User: The target is a VOC domain-containing protein from Bacillariophyta.

Target sequence: MASIILKSVLQRMSHIILRVGGNGTARTISAVSSSITHQHLSTEVPLRFSSSWFASARRTFASNSTKPFQVLGLQQIAIGSLDNSSLSHLWCDIFGVSKIGNFKSEKENVDEDILRLGKEGSPHAVEIDLMMPIDPEKSPKVHVPSLNHIGLWVDDLPAAVEWMANQGVRFTPGGIRKGAAGHDVTFIHPKGNEKSPIGGGGVLIELVQAPQNVIDALS

Starting binder: SEEAEETQFTLDLLNALADAFKKIMKEDYGREVVIETSHFDAYERTLAVDAVVKGDTEEENIKLHVVFEYNKNNEVLIYINGKLELKLKVHR

The two are predicted to dock like this:
């Protein structure tokens, strides 16, 4: 797209008047450009190698078995339904679990509320995803099964995948890749096959590379 | 609660701005905008949108990553492909 068109759209937005409101009182908001600030943000990031080195050394020490990895705990539960309003009422209003985000994807045919079960910032907190299909007549059917998937923290995901594959565990295609939250992830297929007979028993299981703070707390 | 009400207001505000972007593109420039994904983060107070601005052919389609951030000074910062492009003052 020509940058001229984009700049013109942004200029039009700088004088916009919007009606914003949920149930009850609608609010009119005028947004006026105060300035376009050209800011150069310099961020100094600590060397990731030192964090990665500590994680590797700790895994070796913590592994008193032949396994080169540890499953540390539950990272997420994803629940699908056709009618997210009842499920949201149960989790957010009745249970009082915090809604911390929302994700929509036309390609994945999903609209999901993202909740945090537990204290903000805690390595013990569990993500709850309340999923519904954008179009219930289209694929994928995120509401079937209703337990769409679970996610598990692992301390060394590459080592876990290699070892589990040698045990006959079937993974979905695509290998290790970045998940929505920026962690490396992969998935155990719900059903094994002839070459890799061990699956999740009808459950899609996400394995999630734990960050160092989770490794430190849950090892 | 006040925290839940502020979260809902932020979500509604940022969605309304994303909708305004689509509307202006269509009405003023005749370009359809298809939103492929949107991600609201209540802690960051951001709506991240992956959108396609339709051209006459698929080769003329333009992919944008747009981030709307509503800060505690009642300002919305609009980033396009990682670059800050606009700062709006919000009058509530």
């Amino acid at each position: 797209m020509a940058s001229i068109i984009l700049k013109s759209v942004l200029q039009r937005m700088s004088h916009i008047i919007l009606r914003v409101g949920g149930n009850g009182t609608a609010r009119t908001i005028s947004a006026v450009s105060s300035s376009i600030t050209h800011q150069h943000l310099s961020t100094e990031v600590p060397l990731r190698f030192s964090s990665s080195w500590f994680a590797s050394a700790r895994r070796t020490f913590a592994s008193n078995s032949t396994k080169p990895f540890q499953v540390l705990g539950l990272q997420q539960i994803a629940i699908g339904s056709l009618d997210n309003s009842s499920l949201s009422h149960l989790w957010c209003d009745i249970f009082g679990v915090s809604k911390i985000g929302n994700f929509k994807s036309e390609k994945e045919n999903v609209d999901e509320d993202i909740l945090r079960l537990g204290k903000e910032g805690s390595p013990h907190a569990v993500e709850i995803d309340l999923m519904m299909p954008i179009d219930p007549e289209k694929s994928p059917k995120v509401h079937v099964p209703s337990l769409n998937h679970i996610g598990l923290w692992v301390d060394d995901l590459p080592a876990a995948v290699e070892w589990m594959a040698n045990q006959g565990v079937r993974f979905t295609p695509g290998g290790i890749r970045k998940g929505a939250a920026g962690h490396d992830v992969t998935f155990i297929h719900p059903k094994g096959n002839e070459k890799s007979p061990i699956g999740g028993g009808g459950v899609l299981i996400e394995l999630v590379q734990a960050p160092q703070n989770v490794i430190d707390a849950l090892s | 609660s006040e925290e839940a009400e502020e979260t809902q207001f932020t979500l509604d505000l940022l969605n309304a701005l994303a909708d305004a972007f689509k509307k202006i593109m269509k009405e003023d420039y005749g370009r359809e905008v298809v939103i492929e994904t949107s991600h609201f983060d209540a802690y960051e107070r951001t709506l991240a949108v992956d959108a396609v601005v339709k051209g006459d052919t698929e080769e003329e389609n333009i992919k944008l990553h747009v981030v709307f951030e509503y800060n505690k000074n009642n300002e919305v910062l609009i980033y396009i492909n990682g670059k800050l492009e606009l700062k709006l003052k919000v009058h509530r």

All structures and binding outcomes here are computed predictions, not measurements.

Does mutating the binder with F21Q/M25P/L86M/L88I weaken its interaction with the target?

Model: Yes, the predicted interaction is far weaker. Originally, the binder's helical F21 and M25 cover target I5, L6, V9 and M13, while its strand residues L86 and L88 meet target L10, S14, A31 and I36. The variant has no reliable pose. Glutamine in a hydrophobic patch and proline in a helix are plausible causes, though neither is isolated.

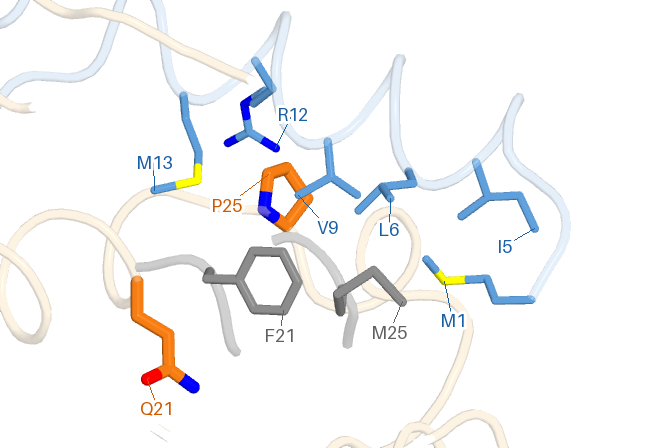
F21Q/M25P overlaid on the earlier pose near target I5, L6, V9 and M13, with old side chains gray, new ones orange and target residues blue. Only one of the repeated predictions is pictured each time, with dashes for its possible hydrogen bonds; the discussion ignores those that don't recur across predictions.

User: If the incumbent, still the starting design, acquires S38E, which way does binding move?

Model: Downward, most likely. Binder S38 sits in the first strand, hydrogen-bonding backbone to backbone with target K104. Glutamate might seem a good partner for lysine, yet no dependable pose emerges.

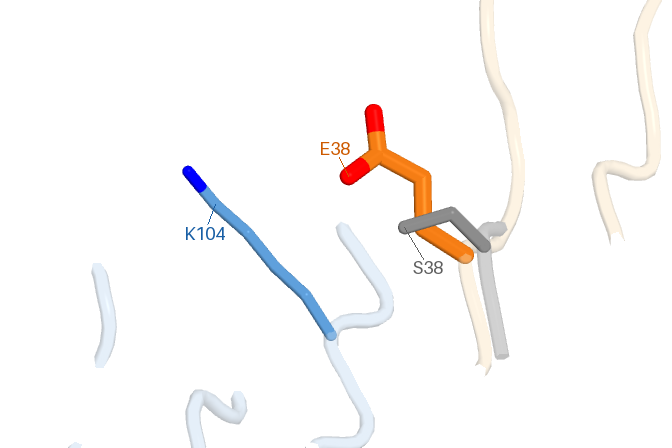
S38E beside target K104.

User: Does D28T/H39V/F40L/E85L disrupt association?

Model: Yes, predicted association suffers, and the binder's placement becomes uncertain. In the incumbent, D28 forms a salt bridge with target R12, H39 and F40 lie along target G101 to F103, and E85 touches target L10. Losing the bridging charge or the rings could matter, but this trial cannot separate them.

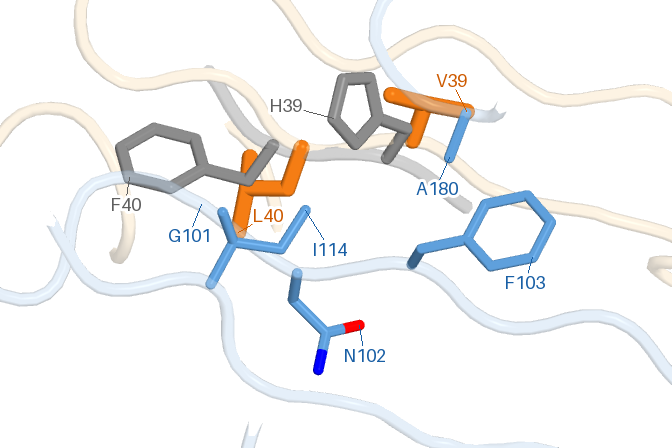
H39V/F40L with target G101, N102 and F103.

User: Label A16L/A20G/E36D/L84F as gain, loss or neutral for binding.

Model: A large predicted loss. Binder A16 and A20 only graze the target helix around L18, binder E36 pairs with the backbone of target E106, and binder L84 has no steady partner. The variant cannot be placed reliably. Glycine may destabilize the binder's helix and aspartate its strand.

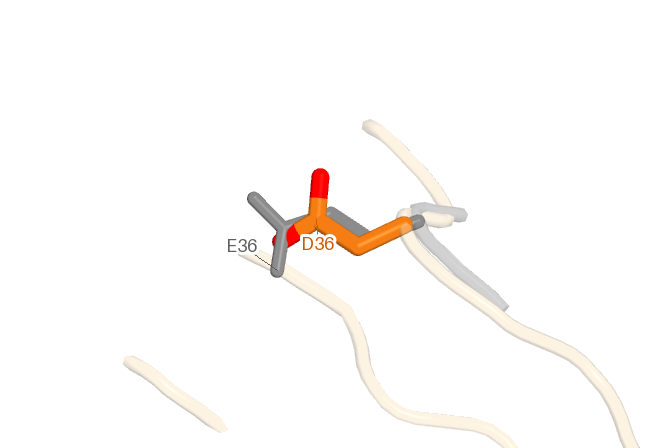
E36D, with no target residue close enough to draw.

User: Does H91Y make this a weaker binder?

Model: Not weaker, just about equivalent in the prediction. This binder loop position trades a backbone hydrogen bond with target S30 for packing against S30 and V32, while binder M25 loses target I5. The changes may cancel, and the mutation is not kept.

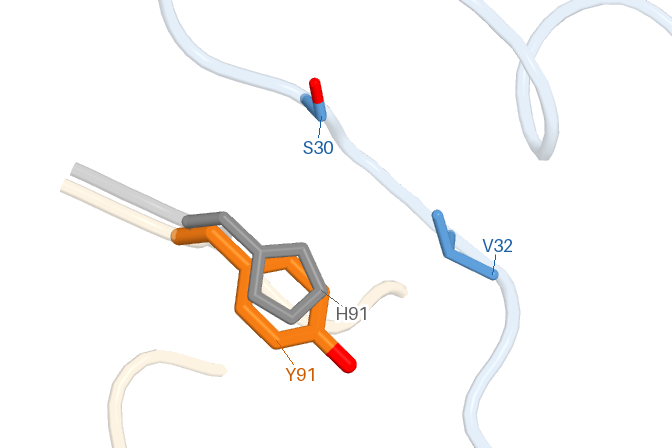
H91Y with target S30 and V32.

User: Does S38Y weaken the interaction?

Model: Yes, it is predicted to. As with glutamate, no trustworthy pose remains to show whether the backbone bond to target K104 survives. Perhaps this strand position prefers a small side chain.

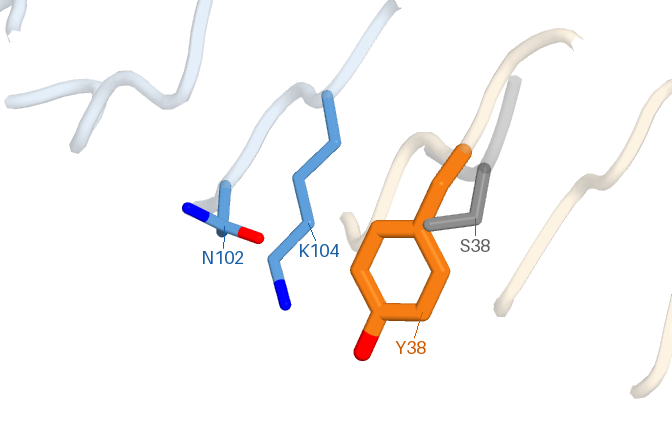
S38Y with target N102 and K104.

User: Suppose the incumbent acquires H39Y. Where does binding go?

Model: Upward, most likely, making this the new incumbent. Histidine rests against target F103; tyrosine keeps that contact and also reaches target I114. The larger ring probably covers this hydrophobic patch on the target's strands more fully.

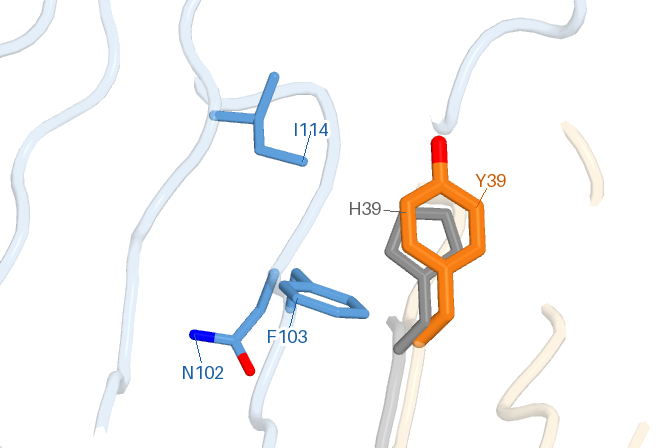
H39Y with target N102, F103 and I114.

User: Does L11Q disrupt association?

Model: No, predicted association improves, and L11Q is carried forward. Leucine in the binder's helix only brushes target K99, whereas glutamine hydrogen-bonds to it. An amide presumably suits that charged loop residue better than a hydrocarbon does. Binder I78 also gains contact with target L10.

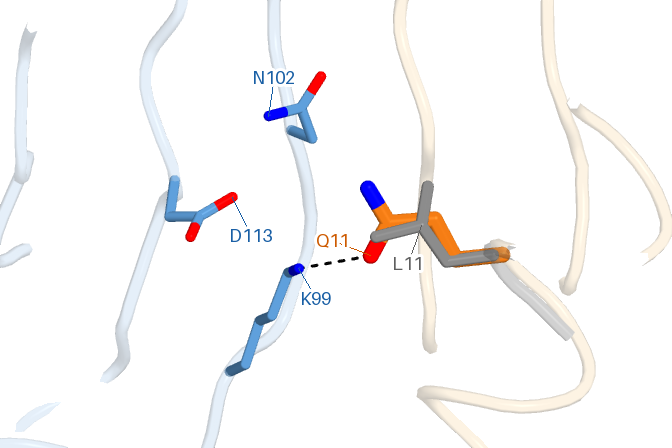
L11Q with target K99, N102 and D113.

User: Is D28E a gain, a loss or neutral?

Model: Neutral, as modelled, so it is not kept. The longer acid preserves the salt bridge to target R12 and adds packing against it. Meanwhile, binder I24 and I78 lose target M13 and L10 respectively, possibly offsetting that.

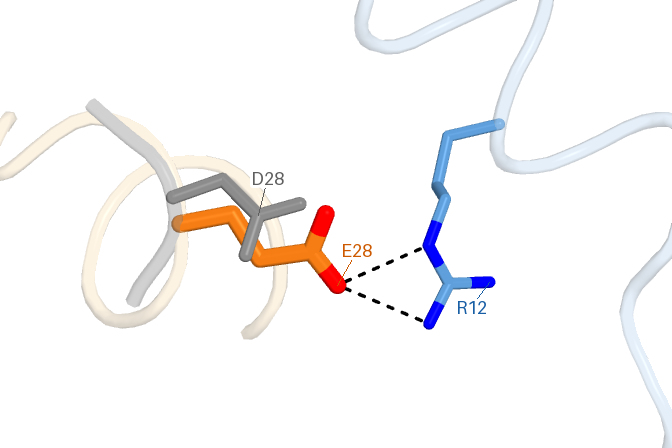
D28E beside target R12.

User: Would Y39K make the binder weaker?

Model: Yes, weaker by prediction, so binder Y39 stays. Lysine still lies against target F103 and hydrogen-bonds to the backbone of target A180, but gives up target I114. Aromatic coverage seems worth more here than the new polar bond.

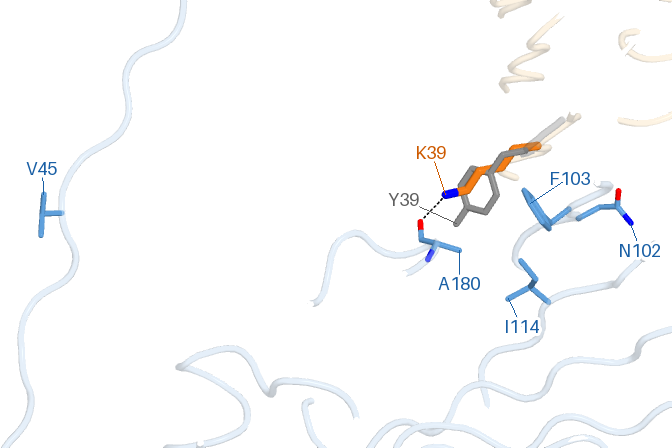
Y39K with target F103, I114 and A180.

User: Does Y29L/S38I/E44W/L84Y weaken the interaction?

Model: Yes, the computed interaction weakens greatly. In the incumbent, Y29 touches target I5 and V9, S38 pairs with target K104, L84 now meets target I36 to H38, and E44 has no stable contact. The variant lacks a convincing pose. Earlier trials make enlarging binder S38 a suspect, but any of these mutations could contribute.

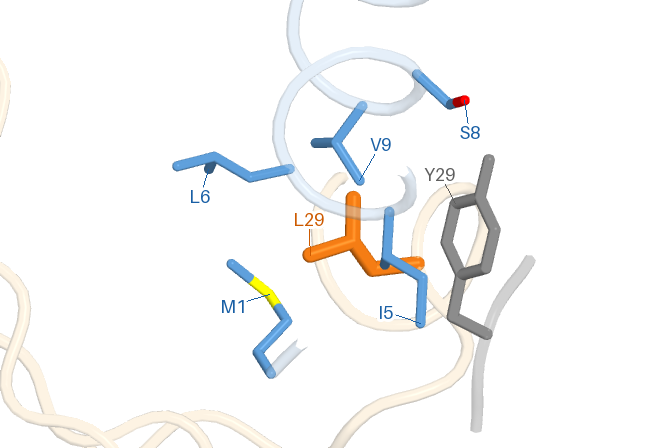
Y29L overlaid on the earlier pose near target I5, S8 and V9.

User: If the incumbent takes on I24L, which way does binding move?

Model: Probably nowhere, and the incumbent stays. Both side chains reach from the binder's helix to target V9, R12 and M13. Leucine adds target I16 without evident benefit, suggesting that either hydrophobic shape serves.

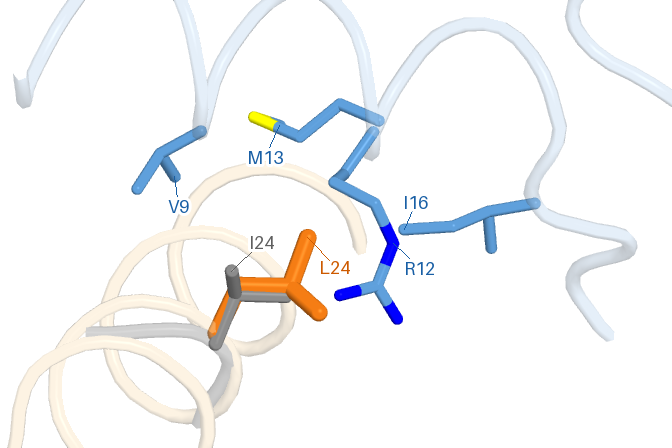
I24L with target V9, R12, M13 and I16.

User: Does Y43F disrupt association?

Model: No, predicted association is essentially unaffected. Either ring in this binder loop leans on target E120, so the hydroxyl appears dispensable. Binder I80 loses target L6, and the mutation is not adopted.

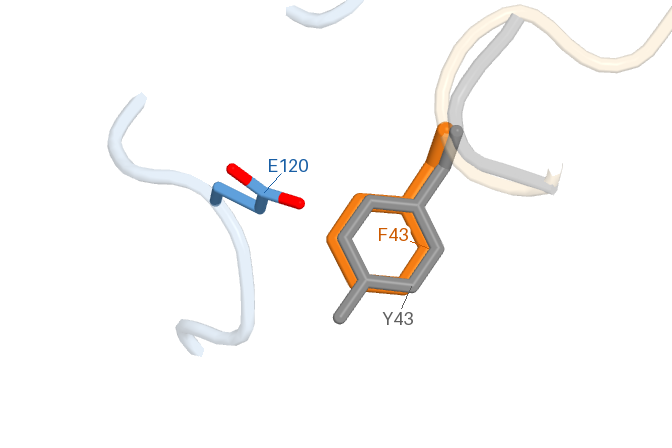
Y43F beside target E120.

User: How would you label S38Q: gain, loss or neutral?

Model: A predicted loss. Glutamine keeps the backbone bond to target K104 and even packs against that residue, while binder I78 loses target L10. The local contacts do not explain the decline, though it fits a preference for a small side chain.

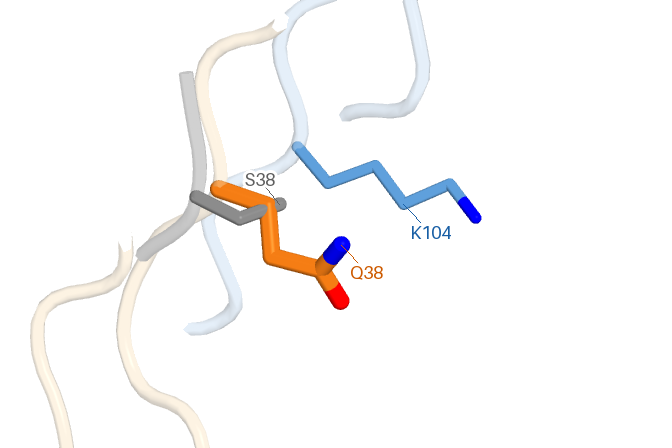
S38Q beside target K104.

User: Does D28E/E44K/A51Y/L88R make a weaker binder?

Model: Not weaker; it is predicted to be stronger and becomes the incumbent. Binder L88 packs against target S14 and A31, whereas its replacement arginine hydrogen-bonds to target S14 and lies against I17. Binder E28 keeps the salt bridge to target R12, adding a hydrogen bond to target S8 and packing against V9. Binder positions 44 and 51 make no steady target contact before or after.

The pose also shifts. Binder A20, E27 and V76 gain target M13, R12 and I17 respectively, while binder F9, L17 and F21 lose target V20, L18 and L6. The set may fit the target helix better, but no single mutation can take the credit, and D28E alone is predicted neutral.

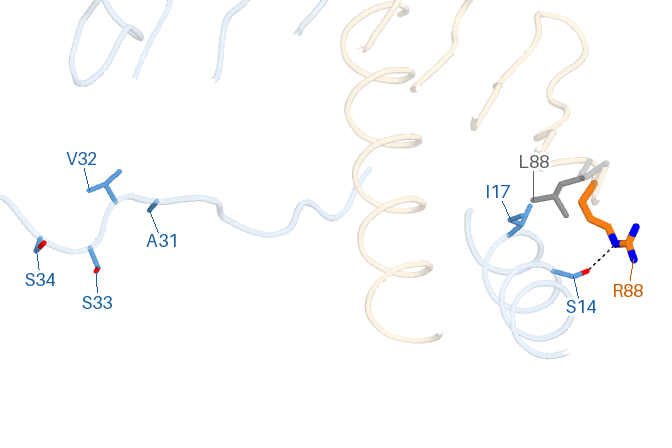
L88R with target S14, I17 and A31.

User: Does M25L weaken the interaction?

Model: No, the modelled interaction hardly changes, and methionine stays. Either side chain in the binder's helix touches target V9, so leucine seems an adequate substitute. Binder T37 and Y43 regain target F103 and E120 respectively, without clear benefit.

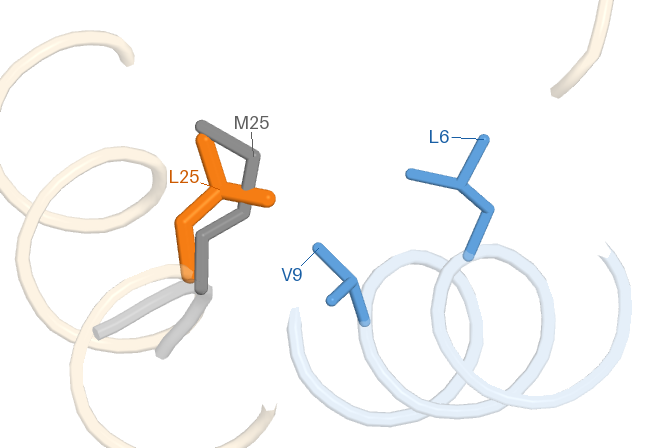
M25L with target L6 and V9.

User: With F21M/E27D/Y39T/R88H added to the incumbent, where would binding go?

Model: Downward, most likely, so the incumbent stands. Binder M21 still covers target V9 and M13, and binder D27 still bridges to target R12. Binder H88 retains target S14 and I17 and adds L18. However, binder T39 loses target I114 and only skims F103, and binder L64 loses target L6. Removing the tyrosine is a plausible cause, given Y39K, but is not isolated here.

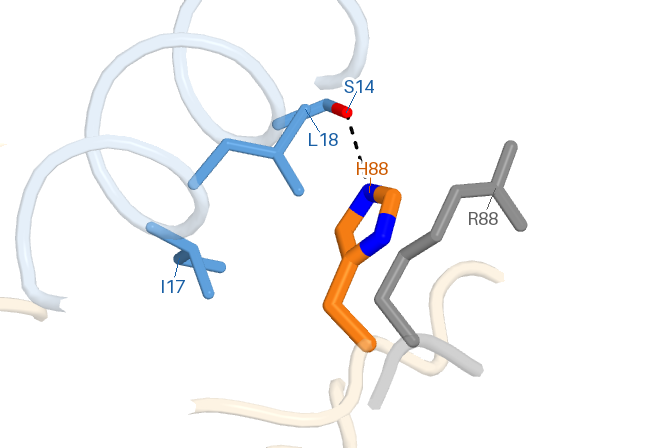
R88H with target S14, I17 and L18.

User: Which design is best overall?

Model: The one carrying L11Q/D28E/H39Y/E44K/A51Y/L88R, which has a confidently modelled interface and is predicted to bind far better than the start.

Final sequence: SEEAEETQFTQDLLNALADAFKKIMKEEYGREVVIETSYFDAYKRTLAVDYVVKGDTEEENIKLHVVFEYNKNNEVLIYINGKLELKRKVHR

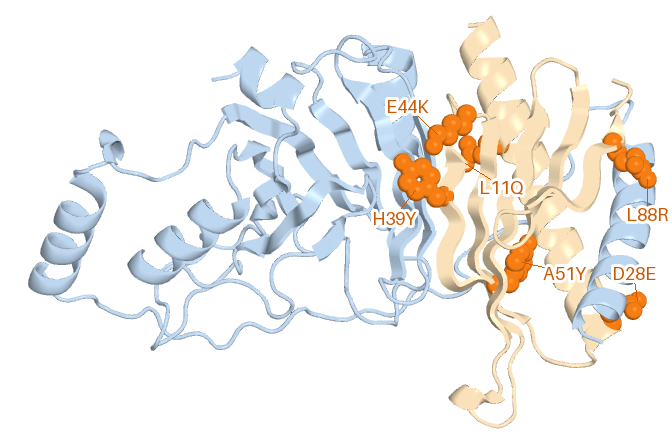
The final complex, with the target pale blue, the binder pale orange and side chains differing from the start as orange spheres.

User: What does this target want from a binder?

Model: The predictions favor engaging both its helix and its strand. Along target I100 to E106, binder E36, S38, F40 and A42 supply backbone hydrogen bonds. This region does best with serine at binder position 38 and tyrosine at 39, spanning target F103 and I114. Nearby, polar binder Q11 suits target K99.

On the helix, the predictions favor hydrophobic cover for target I5, V9 and M13 from binder F21, I24, M25 and Y29, with leucine tolerated at 24 or 25. Acidic binder E27 and E28 meet target R12, and binder R88 offers target S14 a hydrogen bond, although E28 and R88 are favored only as part of a set.

They argue against enlarging binder S38 or replacing binder Y39 with lysine. Less certainly, because the evidence comes from combined mutations, they also discourage proline or glycine in the binder's helix and a polar residue at its position 21.